# Design review: a nanobody against BmoB

The starting design is a 120-residue nanobody modelled against BmoB, the reductase subunit of glycine betaine monooxygenase from Chromohalobacter israelensis. All structures and binding effects here are computed, not measured.

Target sequence: MTQNFFNPVTTQTWTNGRHNVRCVKVIQETWDVRTFCFMADQPVLFFFKPGQFVTLELEIDGEAVMRSYTISSSPSVPYSFSITVKRLPDGRVSNWLHENLQVGSELVVHGPVGDFNVIDYPADKVLMLSGGVGVTPLMSMTRWFFDTNANVDLQFVHSARTPRDIIFHRELEHIFSRIPDFRLHIVCERGDESGEPWAGFRGYLAQAMLELMVPDYLEREIFCCGPTPYMKAVKQVLKSNGFDMSHYHEESFGATPADVRADVEELAEQAEAEMEAVDTADMLQVEFSNSGKSIRIMPEETVHAAAAKLGLHIPKACGMGICGTCKVKKLAGEVTMEHNGGITEEDEADGYILSCCSTPKSHVAIEF

Starting design: EVQLVESGGRLVRTGGSLRLSCAASGRTFDYYSMGWFRQAPGKEREVVAAISSEGGYTWHADFVKGRFTISRDNAKNTVYLQMNSLKPEDTAVYYCAREDSEYFGEYDYWGQGTQVTVSS

This is the structural model for those sequences.
């Protein structure tokens, strides 16, 4: 095997896009959580904003599957990147990864993307709130602050079911013991059934407990990630105490019902029925330059739906503008795009749109 | 493969009460957060309530707050939605869904839905 050495002066940084990577390390974090580390075959610097995610392009049982995972590693060590995956027996993607992803495995990832990050929201005082595997983007942020010697007052409150379920426990204790302005609080719902005592907080994170742990929480920039009921409970506490929610940030891949991400074929069928009843004078043309196809659609229809009507298959995963999978380049025209962090400002400046949540305002030409 | 089956939806009068149940198959129910959603004709599906895996965190949408209560019984693999003071605008198909244990905000299994109709 020929070993390629990094030249940190000339090695290219990855950019948001489609990447071929290889698993180079697997770490067992807890009894049901693993970290998978990836490198490219050619030297690449994996810079990103701590908190961002990638989307895995997988084939499971002959079916294409897209799944987003936060990058749990820090960009301060840019020679690889990692994701951290919790396995449950009936989880489709997480079980597949635990069973099939090993050192030497190759896969395709899309990214990095996401507006949940610490770079865009600088603050002197930060509060991180995590539940369960929601620790992963916050671990990336914590590693970044630690590795870069950030001048930040950091409070970290992590909620876990039991002490043995605390992901990254030893590393968190190490980091937080080394920096005077860093404080770690761990809440366990139950004690460890193995008989070891849990000396920390027990129960569920509530307003009274948060006030005890972090009395100045209303003065902090807050980053939150955990199960939906956890994040909603946190927001409820903040709002009811007059917190300025412009300083609250959460990672959410949306509460999207399956039928809101309507099948490409179903959208095409609905559009055909609607076109029979609609005056074509109100329709806007969408041209797909690489295929040479075009179609006229209503202004409320998406570019993705337009492609589907022409038999063109633009990849789509979330349908909510989060994952970035449906990103295409717009060559001409204007769209209304309602996204949830699946596209960067640099991509928008370069002419990219998320086809699944972009509707035309004019004649539009797409490079597809 | 996990299956979710809703029951209890029916026609009720304004001001009435109804309890929906969602039975889950399998032995992992208590590892997952659950949600109730609803979808009225011509509208997008919306979240009504959510409950954490052991029930310690609950949330209800503002439009149902004080009227609806989510709960669960992990011994019976069942999540409930108690609906009181029903209004005509509560008319919808109600779905239960299981939240992914690591990809929060994504729901990986859905029930078939149960129709609730509230008459004037």
């Amino acid at each position: 095997m020929t070993q390629n050495f990094f030249n940190p002066v000339t090695t290219q940084t990855w950019t948001n896009g489609r990447h071929n990577v290889r698993c180079v390390k697997v770490i067992q974090e807890t009894w049901d959580v693993r970290t998978f580390c990836f490198m490219a075959d050619q030297p690449v610097l994996f810079f990103f904003k701590p908190g961002q995610f990638v989307t895995l392009e997988l084939e499971i049982d002959g079916e294409a599957v897209m799944r987003s995972y936060t990058i749990s590693s820090s960009p301060s060590v840019p020679y690889s990147f990692s994701i951290t995956v919790k396995r449950l027996p009936d989880g489709r993607v997480s079980n597949w990864l635990h069973e099939n992803l090993q050192v030497g495995s190759e896969l395709v990832v899309h990214g990095p993307v996401g507006d949940f990050n610490v770079i865009d929201y600088p603050a002197d005082k930060v509060l991180m709130l995590s539940g369960g595997v929601g620790v992963t983007p916050l671990m990336s942020m914590t590693r970044w602050f630690f590795d870069t010697n950030a001048n930040v007052d950091l409070q970290f409150v992590h909620s876990a079911r039991t002490p043995r379920d605390i992901i990254f426990h030893r590393e968190l204790e190490h980091i937080f013991s080394r920096i005077p302005d860093f404080r770690l609080h761990i809440v366990c719902e139950r004690g460890d059934e193995s008989g070891e005592p849990w000396a920390g907080f027990r129960g569920y994170l509530a307003q009274a407990m948060l006030e005890l742990m972090v009395p100045d929480y209303l003065e902090r920039e807050i980053f939150c990630c955990g199960p939906t009921p956890y994040m909603k409970a946190v927001k409820q506490v903040l709002k009811s105490n007059g917190f300025d929610m412009s300083h609250y940030h959460e990672e959410s891949f949306g509460a999207t019902p399956a039928d809101v991400r309507a099948d490409v074929e179903e959208l095409a069928e609905q559009a055909e029925a609607e076109m029979e009843a609609v005056d074509t004078a109100d329709m806007l043309q969408v041209e797909f330059s690489n295929s040479g196809k075009s179609i006229r659609i209503m202004p409320e229809e998406t570019v993705h739906a337009a492609a589907a009507k022409l038999g063109l298959h633009i990849p789509k995963a979330c349908g909510m503008g989060i994952c970035g999978t449906c990103k295409v380049k717009k060559l001409a025209g204007e769209v209304t795009m309602e996204h949830n962090g699946g596209i960067t400002e640099e991509d928008e400046a370069d002419g990219y749109i998320l086809s699944c949540c972009s509707t035309p305002k004019s004649h539009v030409a797409i490079e597809f | 493969e996990v299956q979710l089956v809703e029951s209890g939806g029916r026609l009720v009068r304004t001001g009435g009460s109804l309890r929906l149940s969602c039975a889950a198959s399998g032995r992992t129910f208590d590892y997952y957060s659950m949600g109730w959603f609803r979808q009225a004709p011509g509208k997008e599906r919306e979240v009504v309530a959510a409950i954490s895996s052991e029930g310690g965190y609950t949330w209800h949408a503002d439009f149902v707050k004080g009227r609806f209560t989510i709960s669960r019984d992990n011994a019976k693999n069942t999540v409930y939605l108690q609906m009181n003071s029903l209004k005509p605008e509560d008319t919808a198909v109600y779905y239960c869904a299981r939240e992914d244990s690591e990809y929060f905000g994504e729901y990986d299994y859905w029930g078939q839905g149960t129709q609730v109709t509230v008459s004037s």

Numbering is sequential along each chain and follows no antibody scheme. The binder's CDR1 lies against the target loop L88–D90. CDR2 gathers around target P229 and reaches target R161, R190 and K232. CDR3 runs from the target strand R67–Y69 to target T228, setting binder F104 against target V133 and C225–P227.

## 1. A50D+F104W+Y109H

With A50D+F104W+Y109H, predicted binding is essentially unchanged, and the starting design remains the baseline. In CDR2, D50 stays against target P229 and adds a salt bridge to target K232. In CDR3, W104 keeps the phenylalanine's contacts and extends to target G134 and S252. It also packs against target F253, while binder Y103 stops doing so, which may offset the gain. Binder position 109 makes no lasting contact in either form.

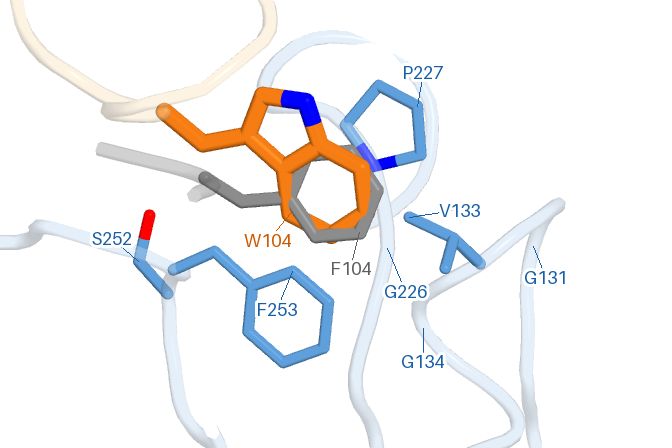
F104W, with the old side chain in gray, the new one in orange and target residues including V133, G134, P227 and F253 in blue. Only one of the repeated predictions is pictured each time, with dashes for its possible hydrogen bonds; a bond that most other predictions lack is treated as absent in the text.

## 2. T28K+D30E+S52F+E54D

T28K+D30E+S52F+E54D is predicted to weaken binding and is dropped. In CDR1, K28 loses the threonine's hydrogen bond to target D90, and E30 gives up a faint contact with target R161. In CDR2, the bulky F52 spreads from target P229 onto E189, Y204 and P227. The shorter binder D54 keeps its salt bridge to target R190 and bonds to target Y204, but loses target R161. The lost polar contacts may outweigh the added packing, though no single change can be blamed.

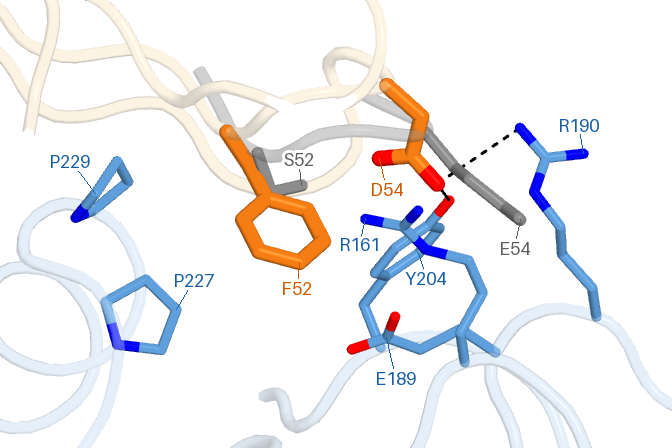
E54D and S52F with target R161, E189, R190, Y204, P227 and P229.

## 3. G35S+A50D+S53W+Y103H+Y109H

G35S+A50D+S53W+Y103H+Y109H is predicted to strengthen binding, and all five changes enter the baseline. Where CDR2's S53 had no stable contact, tryptophan lies against target R161 and P227 and hydrogen-bonds to target E189. An indole suits such a site, offering a flat face to arginine and an NH to a carboxylate. Binder D50 again pairs with target K232. In CDR3, H103 keeps the tyrosine's neighbours and adds a hydrogen bond to target R67. Binder S35 and H109 stay out of the interface.

A50D and Y109H also appear in the neutral first mutant, so W53 and H103 are plausible contributors, but neither is tested alone.

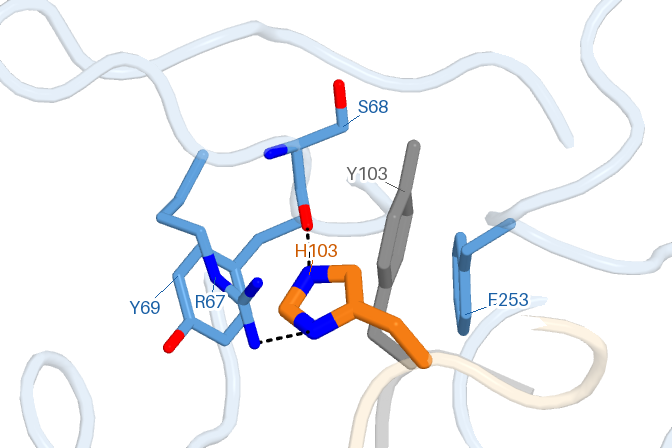
Y103H with target R67, S68, Y69 and F253.

## 4. R27F+S52N+D100E

Predicted binding is reduced by R27F+S52N+D100E, so the baseline stands. CDR1's F27 only grazes target D90, and CDR2's N52 rests on target P229 as serine did. In CDR3, E100 preserves the salt bridge to target R67, but nearby binder E102 stops packing against target Y69 and L88. One reading is that the longer acid holds its bridge at the cost of displacing the loop.

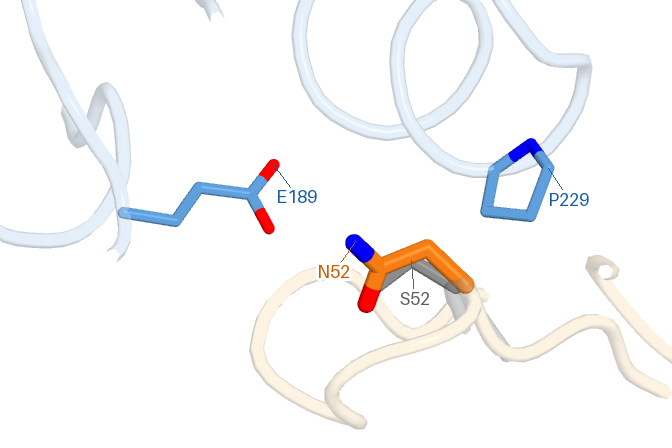
S52N with target E189 and P229, the old binder overlaid on the new pose.

## 5. S52N

S52N alone leaves predicted binding about the same and is not kept. The asparagine retains the contact with target P229 and hydrogen-bonds to target E189, while binder W53 loses its own bond to that residue. This looks like an exchange of donors with little net benefit.

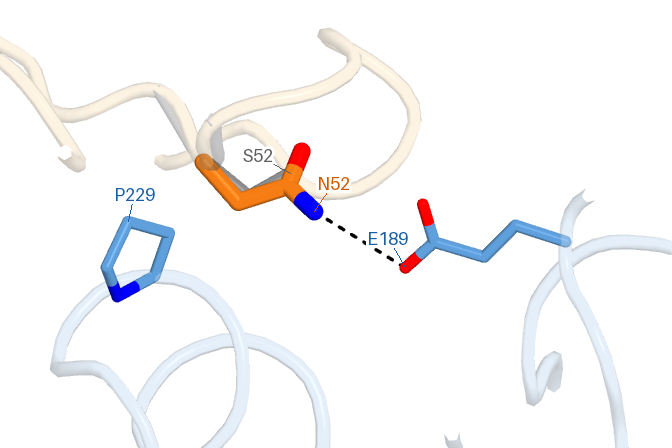
S52N beside target E189 and P229, with the old binder superimposed on the new pose.

## 6. R27F+S52N+E106Q

R27F+S52N+E106Q scores slightly below the baseline in predicted binding and is set aside. In CDR3, E106 lay against target G254, whereas the neutral Q106 meets target F253 and bonds to its backbone. Binder F27 gains contact with target D90, and binder N52 stays on target P229. Meanwhile binder T28 leaves target P89 and binder Y57 leaves target A233, small losses that may tip the balance.

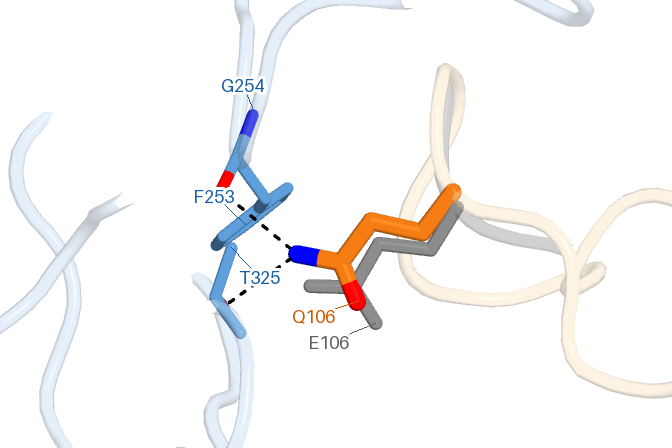
E106Q with target F253, G254 and T325, the old binder overlaid on the new pose.

## 7. R27F+S52N+S101H

R27F+S52N+S101H is predicted to diminish binding, and the baseline is retained. In CDR3, H101 keeps the serine's contact with target L88 and adds a hydrogen bond to the backbone of target K86. Binder F27 and N52 add little. Binder Y31 and Y32 gain contact with target L88 as binder E102 loses it, and binder T28 again leaves target P89. The ring may crowd this area, but the contacts do not clearly explain the result.

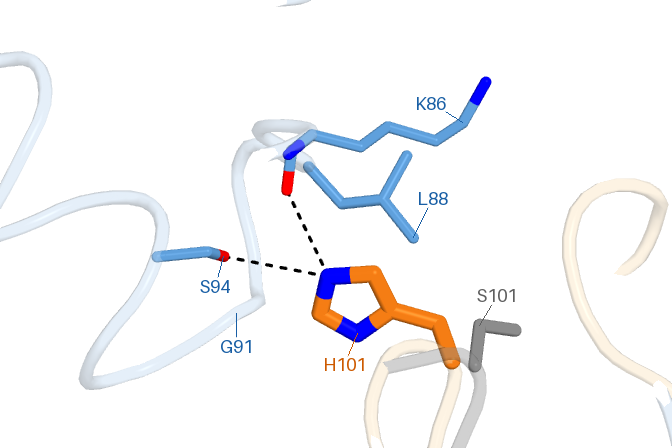
S101H with target K86, L88, G91 and S94, the old binder overlaid on the new pose.

## 8. E54D+G55S+E102D

Predicted binding is slightly improved by E54D+G55S+E102D, which becomes the baseline. In CDR2, D54 gives up the salt bridge to target R161 but keeps the one to R190, packs against target R190 and Y204, and hydrogen-bonds to the latter. It remains near the like charge of target E189. Binder S55 makes no lasting contact, and CDR3's D102 reproduces the glutamate's contacts with target R67, Y69 and L88.

The closer fit of binder D54 may explain the gain. However, E54D is also part of the second mutant, so it does not guarantee a benefit.

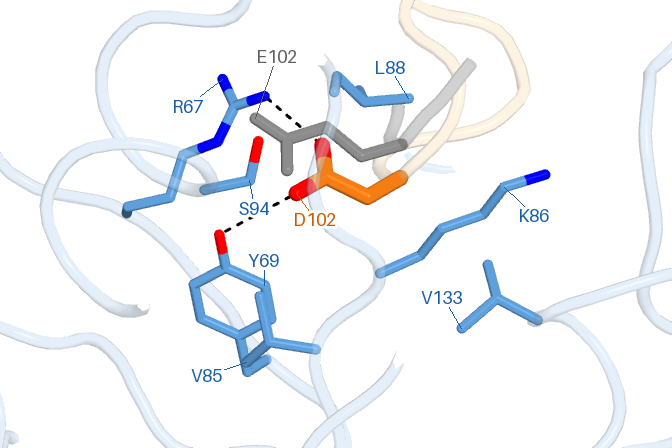
E102D with target residues including R67, Y69, K86 and L88.

## 9. R27F+D102E+Y107F

R27F+D102E+Y107F scores about level with the baseline in the prediction and is not adopted. Binder F27 settles against target D90, but binder V2 loses that contact and binder T28 loses its hold on target P89 and D90, suggesting an even trade. In CDR3, E102 has the same partners as the aspartate, and F107 sheds only a marginal contact with target T228.

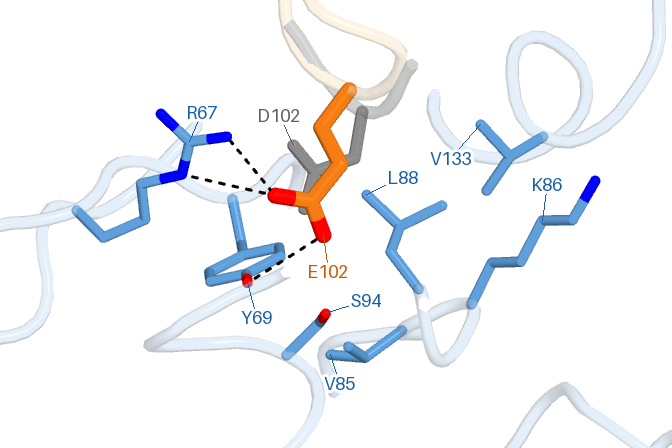
D102E with target residues including R67, Y69, L88 and S94.

## 10. R27F+S52N

For R27F+S52N, predicted binding is effectively unchanged, and neither change is kept. Binder F27 again gains target D90 while binder V2 and T28 lose contacts, although T28 now bonds through its backbone. Binder N52 still rests on target P229.

Since the pair is neutral here, D100E, E106Q and S101H become the likelier causes of the declines in mutants 4, 6 and 7. The inference is tentative because the baseline has since changed.

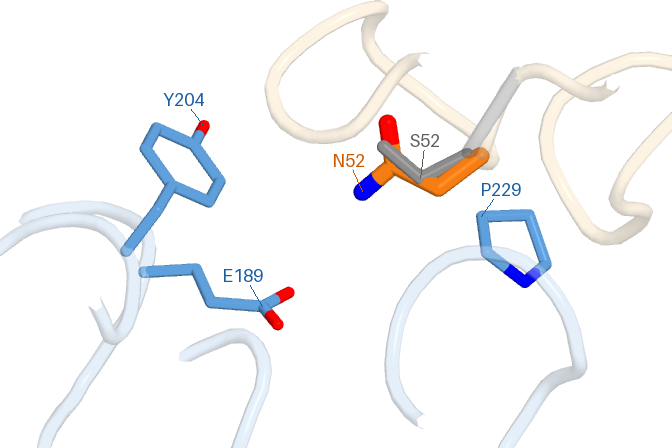
S52N with target E189, Y204 and P229.

## 11. R27F+D30E+D102E

R27F+D30E+D102E is predicted neither to strengthen nor to weaken binding appreciably, so the baseline holds. Binder F27 repeats its trade at target D90. CDR1's E30 loses a backbone hydrogen bond to target R161 and only brushes that residue. Binder E102 keeps its links to target R67 and Y69 but leaves target L88. These lost contacts appear to matter little here.

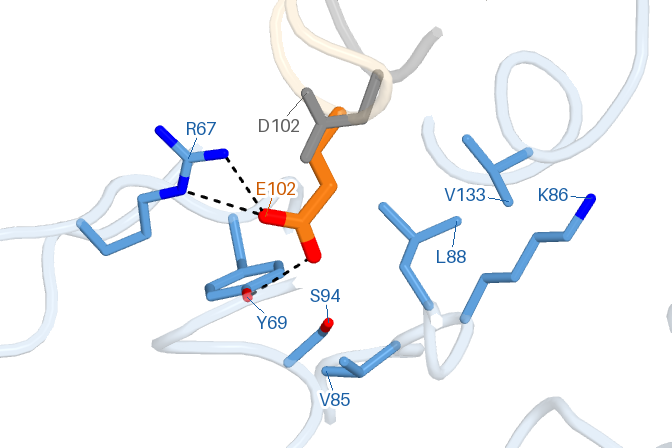
D102E among target residues including R67, Y69, V85 and L88.

## 12. W59Y+E106K

W59Y+E106K is predicted to boost binding slightly, and both changes are carried forward. In CDR2, the smaller Y59 lies against target K232 as tryptophan did. In CDR3, K106 reverses the charge and largely withdraws from target F253. The pose shifts, and binder D50 no longer packs against target P229. No new contact accounts for the gain, and the effects of the two changes cannot be separated.

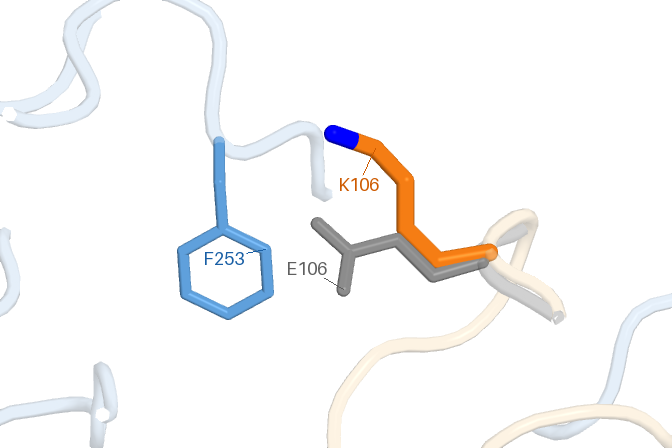
E106K with target F253, the old binder overlaid on the new pose.

## 13. R98K

R98K makes no clear difference to predicted binding and is left out. At the base of CDR3, the arginine by now only skims target D90, and lysine makes no stable contact. As the pose shifts, binder Y32 bonds to target D90 and binder K106 meets target F253, while binder D100 and D102 lose their salt bridges to target R67. The gains may compensate, or those bridges may contribute less than their charges suggest.

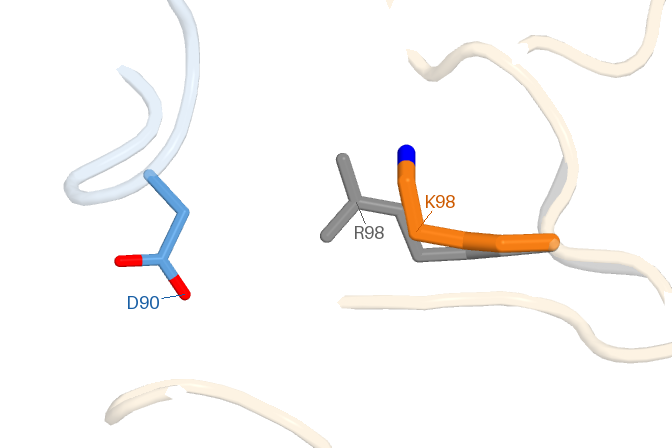
R98K with target D90.

## 14. D102E

With D102E alone, predicted binding stays about the same, and the baseline keeps aspartate. The longer CDR3 acid retains the salt bridge to target R67 and the hydrogen bond to target Y69, and also reaches target L88 and the backbone of K86. The pose shifts, bringing binder framework R45 into a salt bridge with target E266. The extra contacts bring no evident benefit, which suggests that either acid serves at this position.

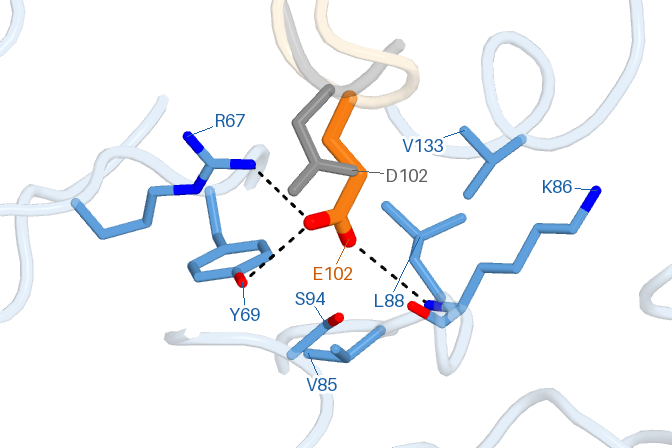
D102E with target residues including R67, Y69, K86 and L88.

## The final design and what the target wants

The best design is mutant 12, whose predicted binding is greatly improved over the start and whose interface is modelled with confidence. It carries G35S+A50D+S53W+E54D+G55S+W59Y+E102D+Y103H+E106K+Y109H.

Final design: EVQLVESGGRLVRTGGSLRLSCAASGRTFDYYSMSWFRQAPGKEREVVADISWDSGYTYHADFVKGRFTISRDNAKNTVYLQMNSLKPEDTAVYYCAREDSDHFGKYDHWGQGTQVTVSS

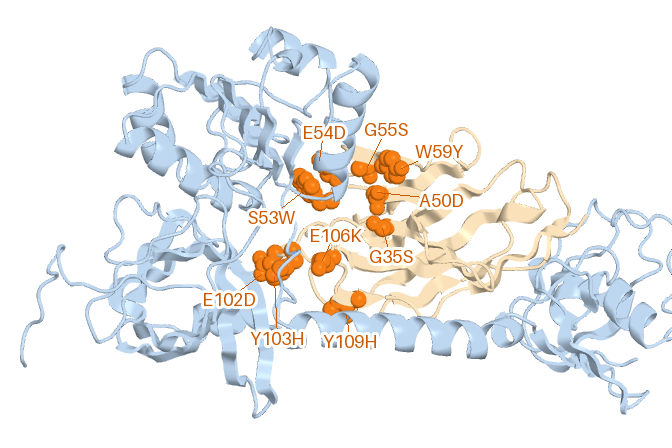
The final complex, with the target in pale blue, the binder in pale orange and side chains that differ from the start as orange spheres.

In CDR2, the predictions favor aromatics and short acids. Binder D50 and Y59 meet target K232, binder W53 and D54 engage the target patch of R161, E189, R190 and Y204, and binder Y57 covers target Y204, P229 and Y230. The retained changes all arrive in groups, so the evidence supports the combination more than any one member.

In CDR3, the favored design places E99 at target T228, D100 and either acid at 102 near target R67, and histidine at 103 against target R67, S68 and F253. An aromatic at binder 104 covers target V133 and C225–P227. In CDR1, T28 and Y31 hold the target loop around P89.

The predictions favor keeping binder T28, S52, D100 and S101 compact. Mutants containing K28, F52, E100 or H101 fare worse, although none of these is tested alone, and N52 is tolerated. Phenylalanine at binder 27 never appears in an improved mutant. Like N52, it illustrates a pattern to avoid on this target: a new contact that displaces a neighbour's tends to add little predicted binding.